Fitting a nanobody to a MerR family transcriptional regulator

The site on this MerR family transcriptional regulator from Bacillota posed a problem of mixed chemistry. Charged and polar side chains on its helices lay beside a strand bearing an exposed aromatic ring, so a binder had to satisfy charges and hydrogen bonds while also covering a greasy patch. All structures and binding outcomes here were predicted by a model, and none was measured in an assay.

Target sequence: MTQYTSGQFAKLANATLRTIRYYDKEGLLKPSFVASNGFRFYNDNDLIKLQQILLFKYLGFSLAEIKSMNLNDVDPLTLSNALFVQKKMVEEKIG

Starting nanobody: QVQLQESGGGLVQPGGSLRLSCAASGTIDELDNMGWYRQAPGKERELVASISDEGTTYYAESVEGRFTISRDNVKNTLYLQMNSLKPEDTAMYYCRDYNDNSWGQGTQVTVSS

Residues were numbered sequentially along each chain, without an antibody numbering scheme. At the start, the binder's CDR1 loop faced the target's Gly7, Leu17, Arg18 and Arg21. CDR2 lay along Asn37 to Arg40, CDR3 reached Gly7, Gln8 and Lys11, and all three loops touched Phe39. Every substitution below was made in the binder, on the best design so far.

The predicted effect of Tyr98Val/Asp100Glu on binding, judged against the starting design, was a large reduction. In CDR3, Tyr98 had rested against the target's Phe39, and Asp100 had formed a salt bridge with Lys11. The mutant could not be placed with confidence. Losing the ring or lengthening the acid could each have been responsible.

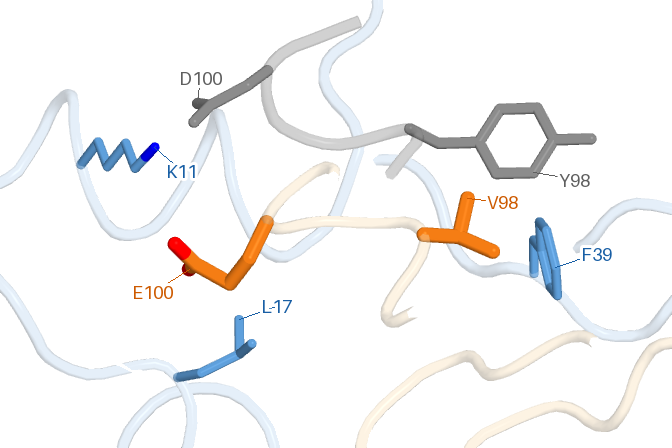
Tyr98Val/Asp100Glu near the target's Lys11, Leu17 and Phe39, with old side chains gray, new ones orange and target residues blue. Only one of the repeated predictions is pictured each time, with dashes for its possible hydrogen bonds; the discussion ignores those that don't recur across predictions.

The Asn33Tyr/Asn99Asp mutant was predicted to bind better, and it became the best design so far. In CDR1, Asn33 had touched only the target's Phe39, whereas tyrosine lay against Thr5, Phe39 and Arg40 and hydrogen-bonded to Ser6 and the Arg40 backbone. In CDR3, Asp99 gave up some of asparagine's contact with Gln8, kept its own backbone bond to that residue and added a hydrogen bond to Thr5. Elsewhere, the binder's Asp32 gained a salt bridge to Arg21, while Asp53 and Glu54 lost some contact. Either substitution, or both, could have supplied the gain.

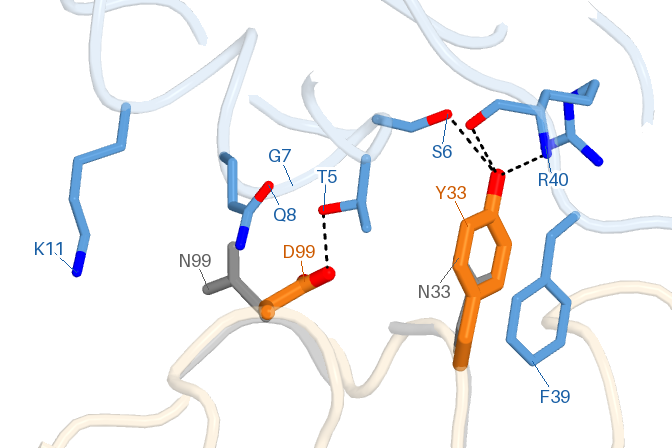
Asn33Tyr/Asn99Asp with the target's Thr5, Ser6, Gly7, Gln8, Phe39 and Arg40.

Ser52Asn gave what was expected to be a better binder than the best design so far, and it was carried forward. This CDR2 residue still sat against the target's Gly38 and Phe39 but now also hydrogen-bonded to the Gly38 backbone, although the binder's Thr56 eased away from Gly38. Glycine leaves its backbone accessible, and the longer amide probably reached a partner that serine could not.

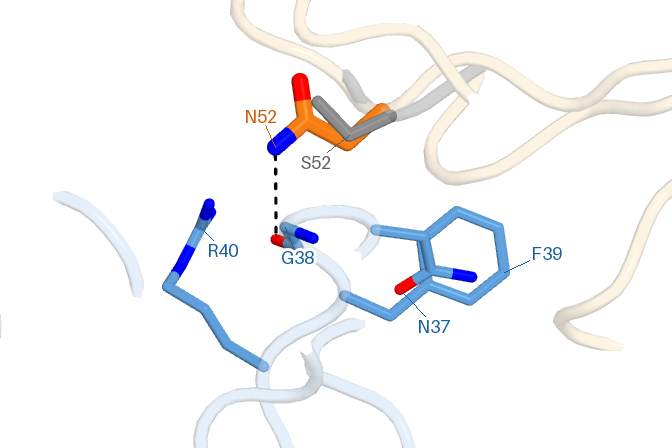
Ser52Asn beside the target's Asn37, Gly38, Phe39 and Arg40.

The computed effect of Leu31Ala on binding was strongly unfavorable, and no reliable complex emerged. Leu31 had only grazed the target's Arg21, so the contacts did not explain the result. The leucine may have supported the shape of CDR1.

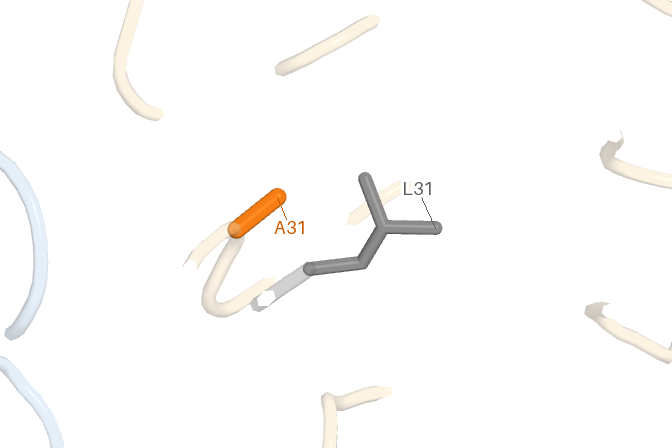
Leu31Ala, with no target residue close enough to be drawn.

Predicted binding after Asn52Leu was far worse than that of the best design so far, with no dependable placement on the target. Leucine is close to asparagine in size but cannot make its hydrogen bond to the target's Gly38. Since serine had been tolerated without that bond, the trouble may have been a nonpolar side chain pressed against polar backbone.

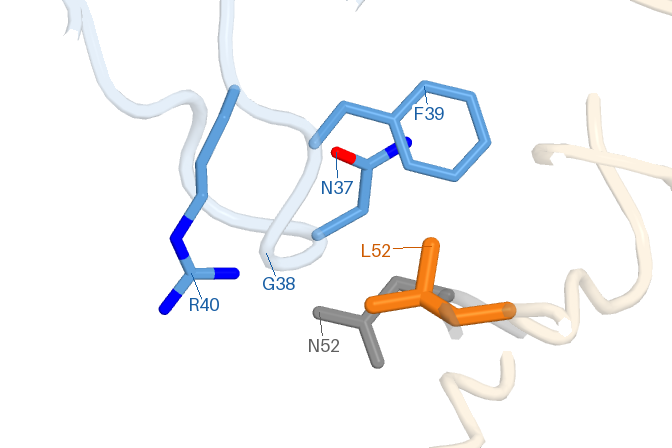
Asn52Leu beside the target's Asn37, Gly38, Phe39 and Arg40.

The modelled effect of Asp99Leu on binding was a steep reduction. Leucine touched the target's Gly7 and Gln8 and kept the backbone bond to Gln8, but lost the hydrogen bond to Thr5. The binder's Asp32 took up Thr5 instead, leaving Leu17 and Arg21, and Asn52 loosened against Gly38. A small polar residue at 99 seemed to help keep the other loops in place.

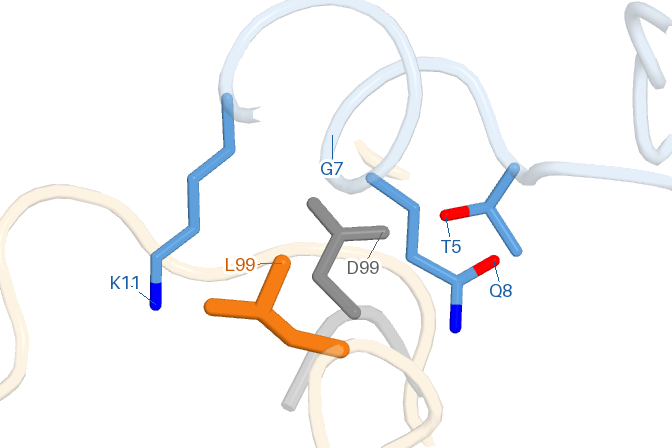
Asp99Leu among the target's Thr5, Gly7, Gln8 and Lys11.

The Asp32Thr/Tyr33Phe mutant was predicted to bind much worse, and its position was uncertain. Asp32 had touched the target's Leu17, hydrogen-bonded to the Gly7 backbone and paired with Arg21. Threonine removed that charge and shortened the reach, while phenylalanine removed the hydroxyl of Tyr33. The two costs could not be separated.

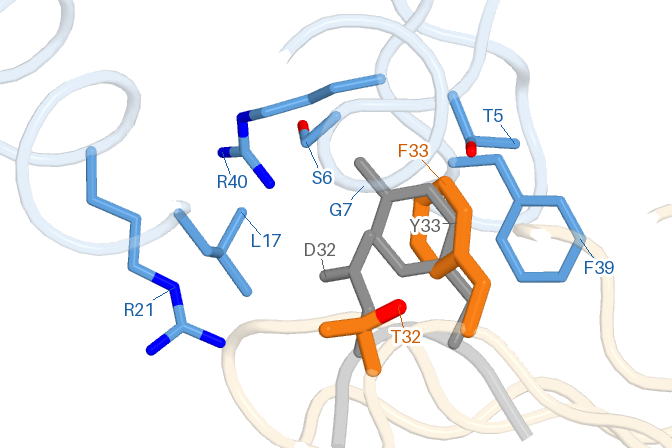
Asp32Thr/Tyr33Phe with the target's Ser6, Gly7, Leu17, Arg21, Phe39 and Arg40.

Asp32Asn/Glu54Tyr yielded a likely better binder in the prediction and became the best design so far. Asn32 stayed against the target's Leu17 but exchanged the Gly7 bond and Arg21 salt bridge for a hydrogen bond to Ser6, and the binder's Glu30 gained contact with Leu17. In CDR2, Glu54 had paired with Arg40, whereas Tyr54 lay against Arg21, Lys25 and Arg40 and hydrogen-bonded to Asp24. An aromatic ring suits long basic side chains, and the substitution also removed a charge that had started out close to Asp24. Together, these changes evidently outweighed the lost salt bridges.

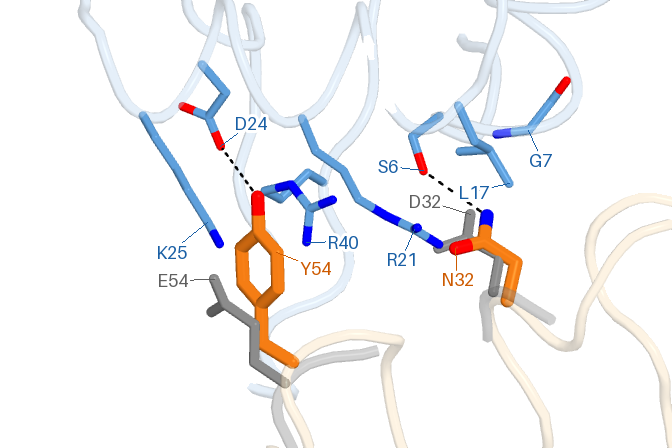
Asp32Asn/Glu54Tyr with the target's Ser6, Leu17, Arg21, Asp24, Lys25 and Arg40.

The predicted effect of Tyr33Phe/Thr56Gln on binding was very unfavorable, leaving no trustworthy arrangement of the two proteins. Thr56 in CDR2 had merely brushed the target's Asn37 and Gly38, while Tyr33 had bonded to Ser6 and Arg40. Suspicion therefore fell on the missing hydroxyl again, although phenylalanine was never tested alone.

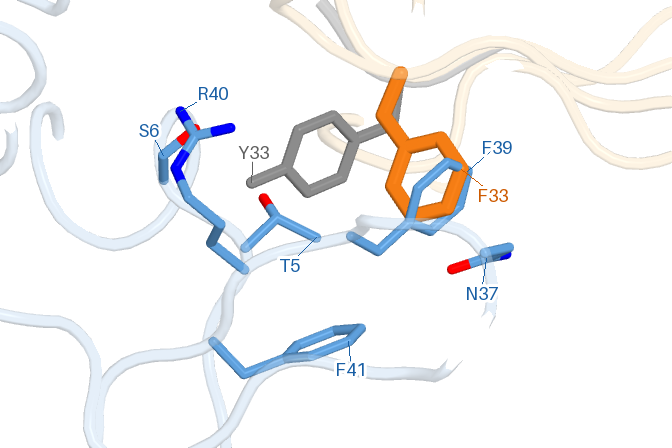
Tyr33Phe laid onto the earlier design's pose, near the target's Thr5, Ser6, Phe39 and Arg40.

Computed binding after Asp99His was far poorer than that of the best design so far, and the mutant found no convincing position. Aspartate had fitted against the target's Gly7 while bonding to Thr5 and Gln8. Histidine can also form hydrogen bonds, but its ring was perhaps too bulky for this spot.

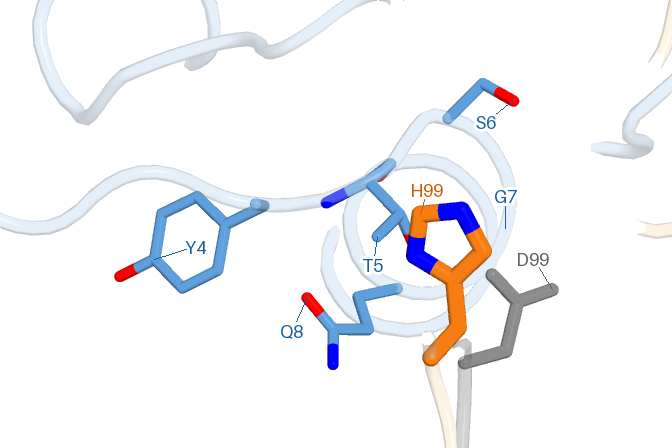
Asp99His laid onto the earlier design's pose, near the target's Thr5, Gly7 and Gln8.

The expected effect of Thr56Val/Tyr98Leu on binding was a large reduction. Val56 remained as peripheral as threonine. Leu98 kept contact with the target's Phe39 and added Thr5 and a backbone bond to Gln8, but the binder's Tyr54 lost Asp24 and Lys25. New local contacts may thus have come at the price of a poorer fit elsewhere.

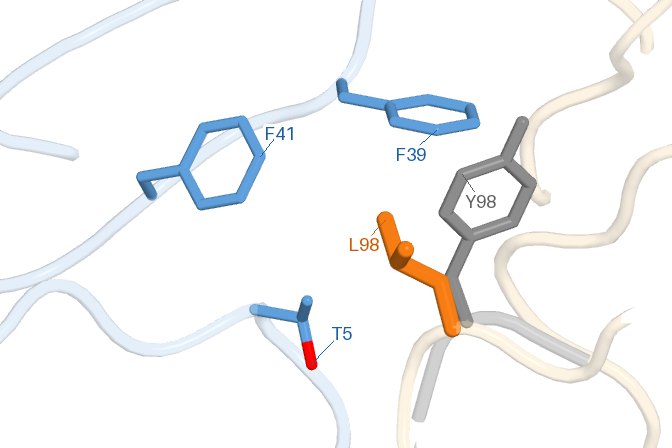
Tyr98Leu near the target's Thr5, Phe39 and Phe41.

With Tyr33Leu alone, the nanobody was predicted to bind worse. Leucine still covered the target's Thr5 and Phe39 but lost Ser6 and Arg40, and the salt bridge from the binder's Asp53 to Arg40 disappeared. Nonpolar bulk apparently did only part of tyrosine's job.

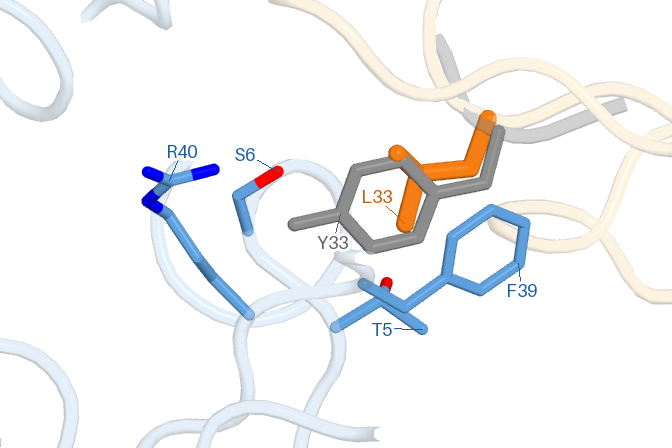
Tyr33Leu with the target's Thr5, Ser6, Phe39 and Arg40.

Tyr33Asp/Tyr54His made what was predicted to be a much poorer binder. Asp33 retained only the target's Phe39, and His54 only Arg40. The binder's Asp53 picked up Ser6 but lay less closely against Arg21. Both smaller side chains left uncovered some surface that the tyrosines had spanned.

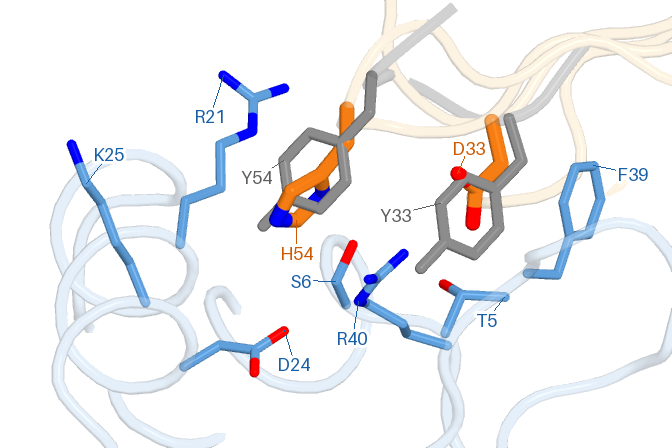
Tyr33Asp/Tyr54His with the target's Thr5, Ser6, Arg21, Asp24, Lys25, Phe39 and Arg40.

The modelled effect of Tyr33Gln on binding was strongly unfavorable. Glutamine kept the target's Phe39 and the hydrogen bond to the Arg40 backbone, but lost Thr5, Ser6 and the broader contact with Arg40. The binder's Asp53 again picked up Ser6. Leucine had cost less, which suggested that covering the surface mattered more than that backbone bond.

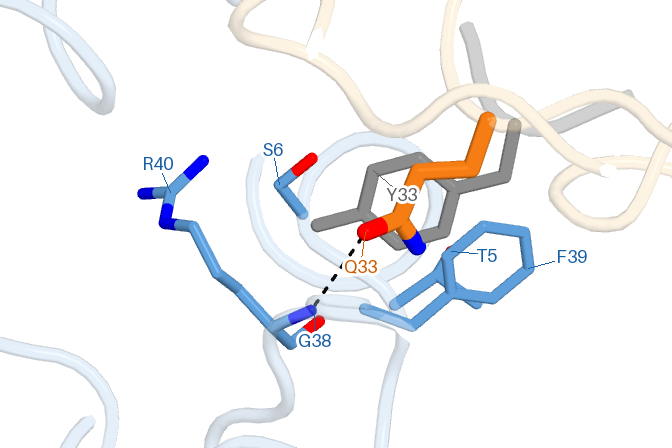
Tyr33Gln with the target's Thr5, Ser6, Gly38, Phe39 and Arg40.

Predicted binding after Glu30Lys/Ser50Ala was far worse than that of the best design so far, and the complex could not be modelled reliably. Glu30 in CDR1 had touched the target's Leu17 and paired with Arg21, while Ser50 in CDR2 had bordered Phe39. Placing lysine beside arginine was a plausible cause, though the alanine could have contributed.

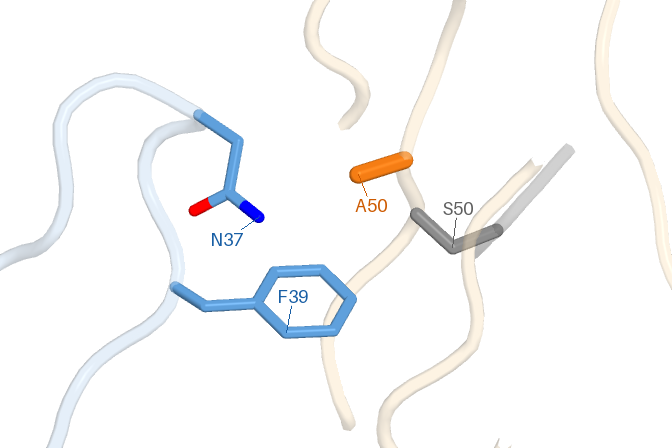
Ser50Ala near the target's Asn37 and Phe39.

The computed effect of Ile51Met/Asn101Tyr on binding was a sharp reduction. Residue 51 in CDR2 only skimmed the target's Phe39 before and after. In CDR3, Asn101 had lacked a steady partner, whereas tyrosine touched and hydrogen-bonded to Gln8. These contacts offered no explanation for the decline.

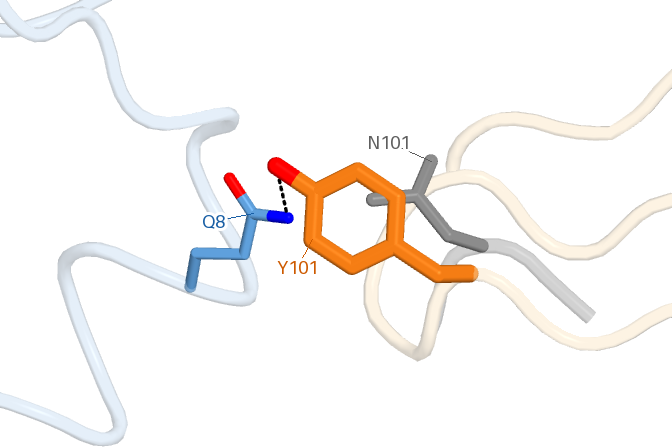
Asn101Tyr beside the target's Gln8.

The single Tyr54His mutant was predicted to bind worse. Histidine hydrogen-bonded to the target's Arg40 but lost Arg21, Asp24 and Lys25. Like the original glutamate, it engaged the strand without gripping the helix, suggesting that tyrosine's value lay in bridging them.

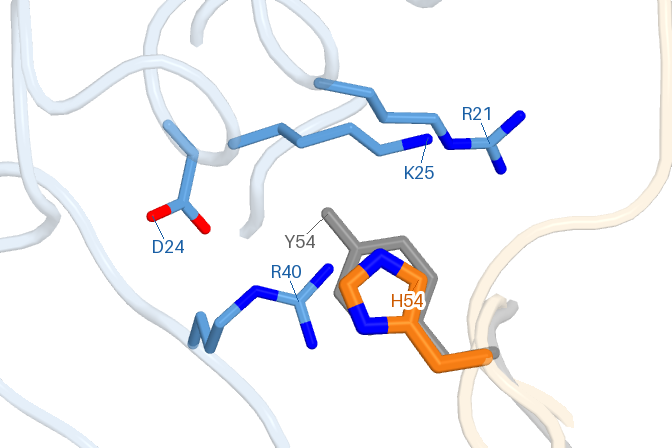
Tyr54His with the target's Arg21, Asp24, Lys25 and Arg40.

Tyr33Asp by itself was expected to give a far poorer binder. Of tyrosine's partners on the target, only Phe39 remained. This substitution was therefore enough for a large predicted loss without any change at 54, probably because the short, charged side chain covered so little.

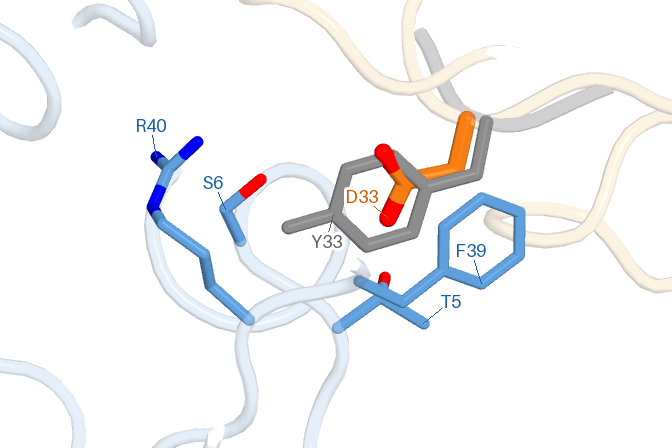
Tyr33Asp with the target's Thr5, Ser6, Phe39 and Arg40.

The best design overall carried Asp32Asn/Asn33Tyr/Ser52Asn/Glu54Tyr/Asn99Asp. It was predicted to bind far better than the starting nanobody, with a confidently modelled interface.

Final sequence: QVQLQESGGGLVQPGGSLRLSCAASGTIDELNYMGWYRQAPGKERELVASINDYGTTYYAESVEGRFTISRDNVKNTLYLQMNSLKPEDTAMYYCRDYDDNSWGQGTQVTVSS

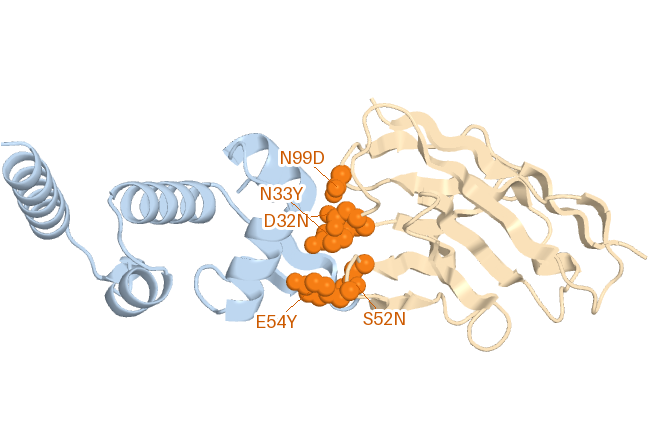
The final complex, with the target pale blue, the binder pale orange and side chains that differ from the start as orange spheres.

For this target, the predictions favored an interface carried by two binder tyrosines: Tyr33 covering the target's Thr5 and Phe39 while bonding to Ser6 and Arg40, and Tyr54 bridging Arg40 and the helix bearing Arg21, Asp24 and Lys25. Around them, they favored compact polar residues, with Asn52 at the target's Gly38 backbone, Asp99 at Thr5 and Asn32 at Ser6, the last tested only in combination. The binder's acidic Glu30 and Asp53 remained paired with target arginines, and its Ser50 and Tyr98 flanked Phe39. The predictions argued against smaller side chains at 33 or 54, leucine at 52, leucine or histidine at 99, and trimming Leu31 to alanine. Less certainly, because the evidence came from paired substitutions, they also disfavored removing the hydroxyl at 33, replacing the ring at 98 and placing a positive charge at 30.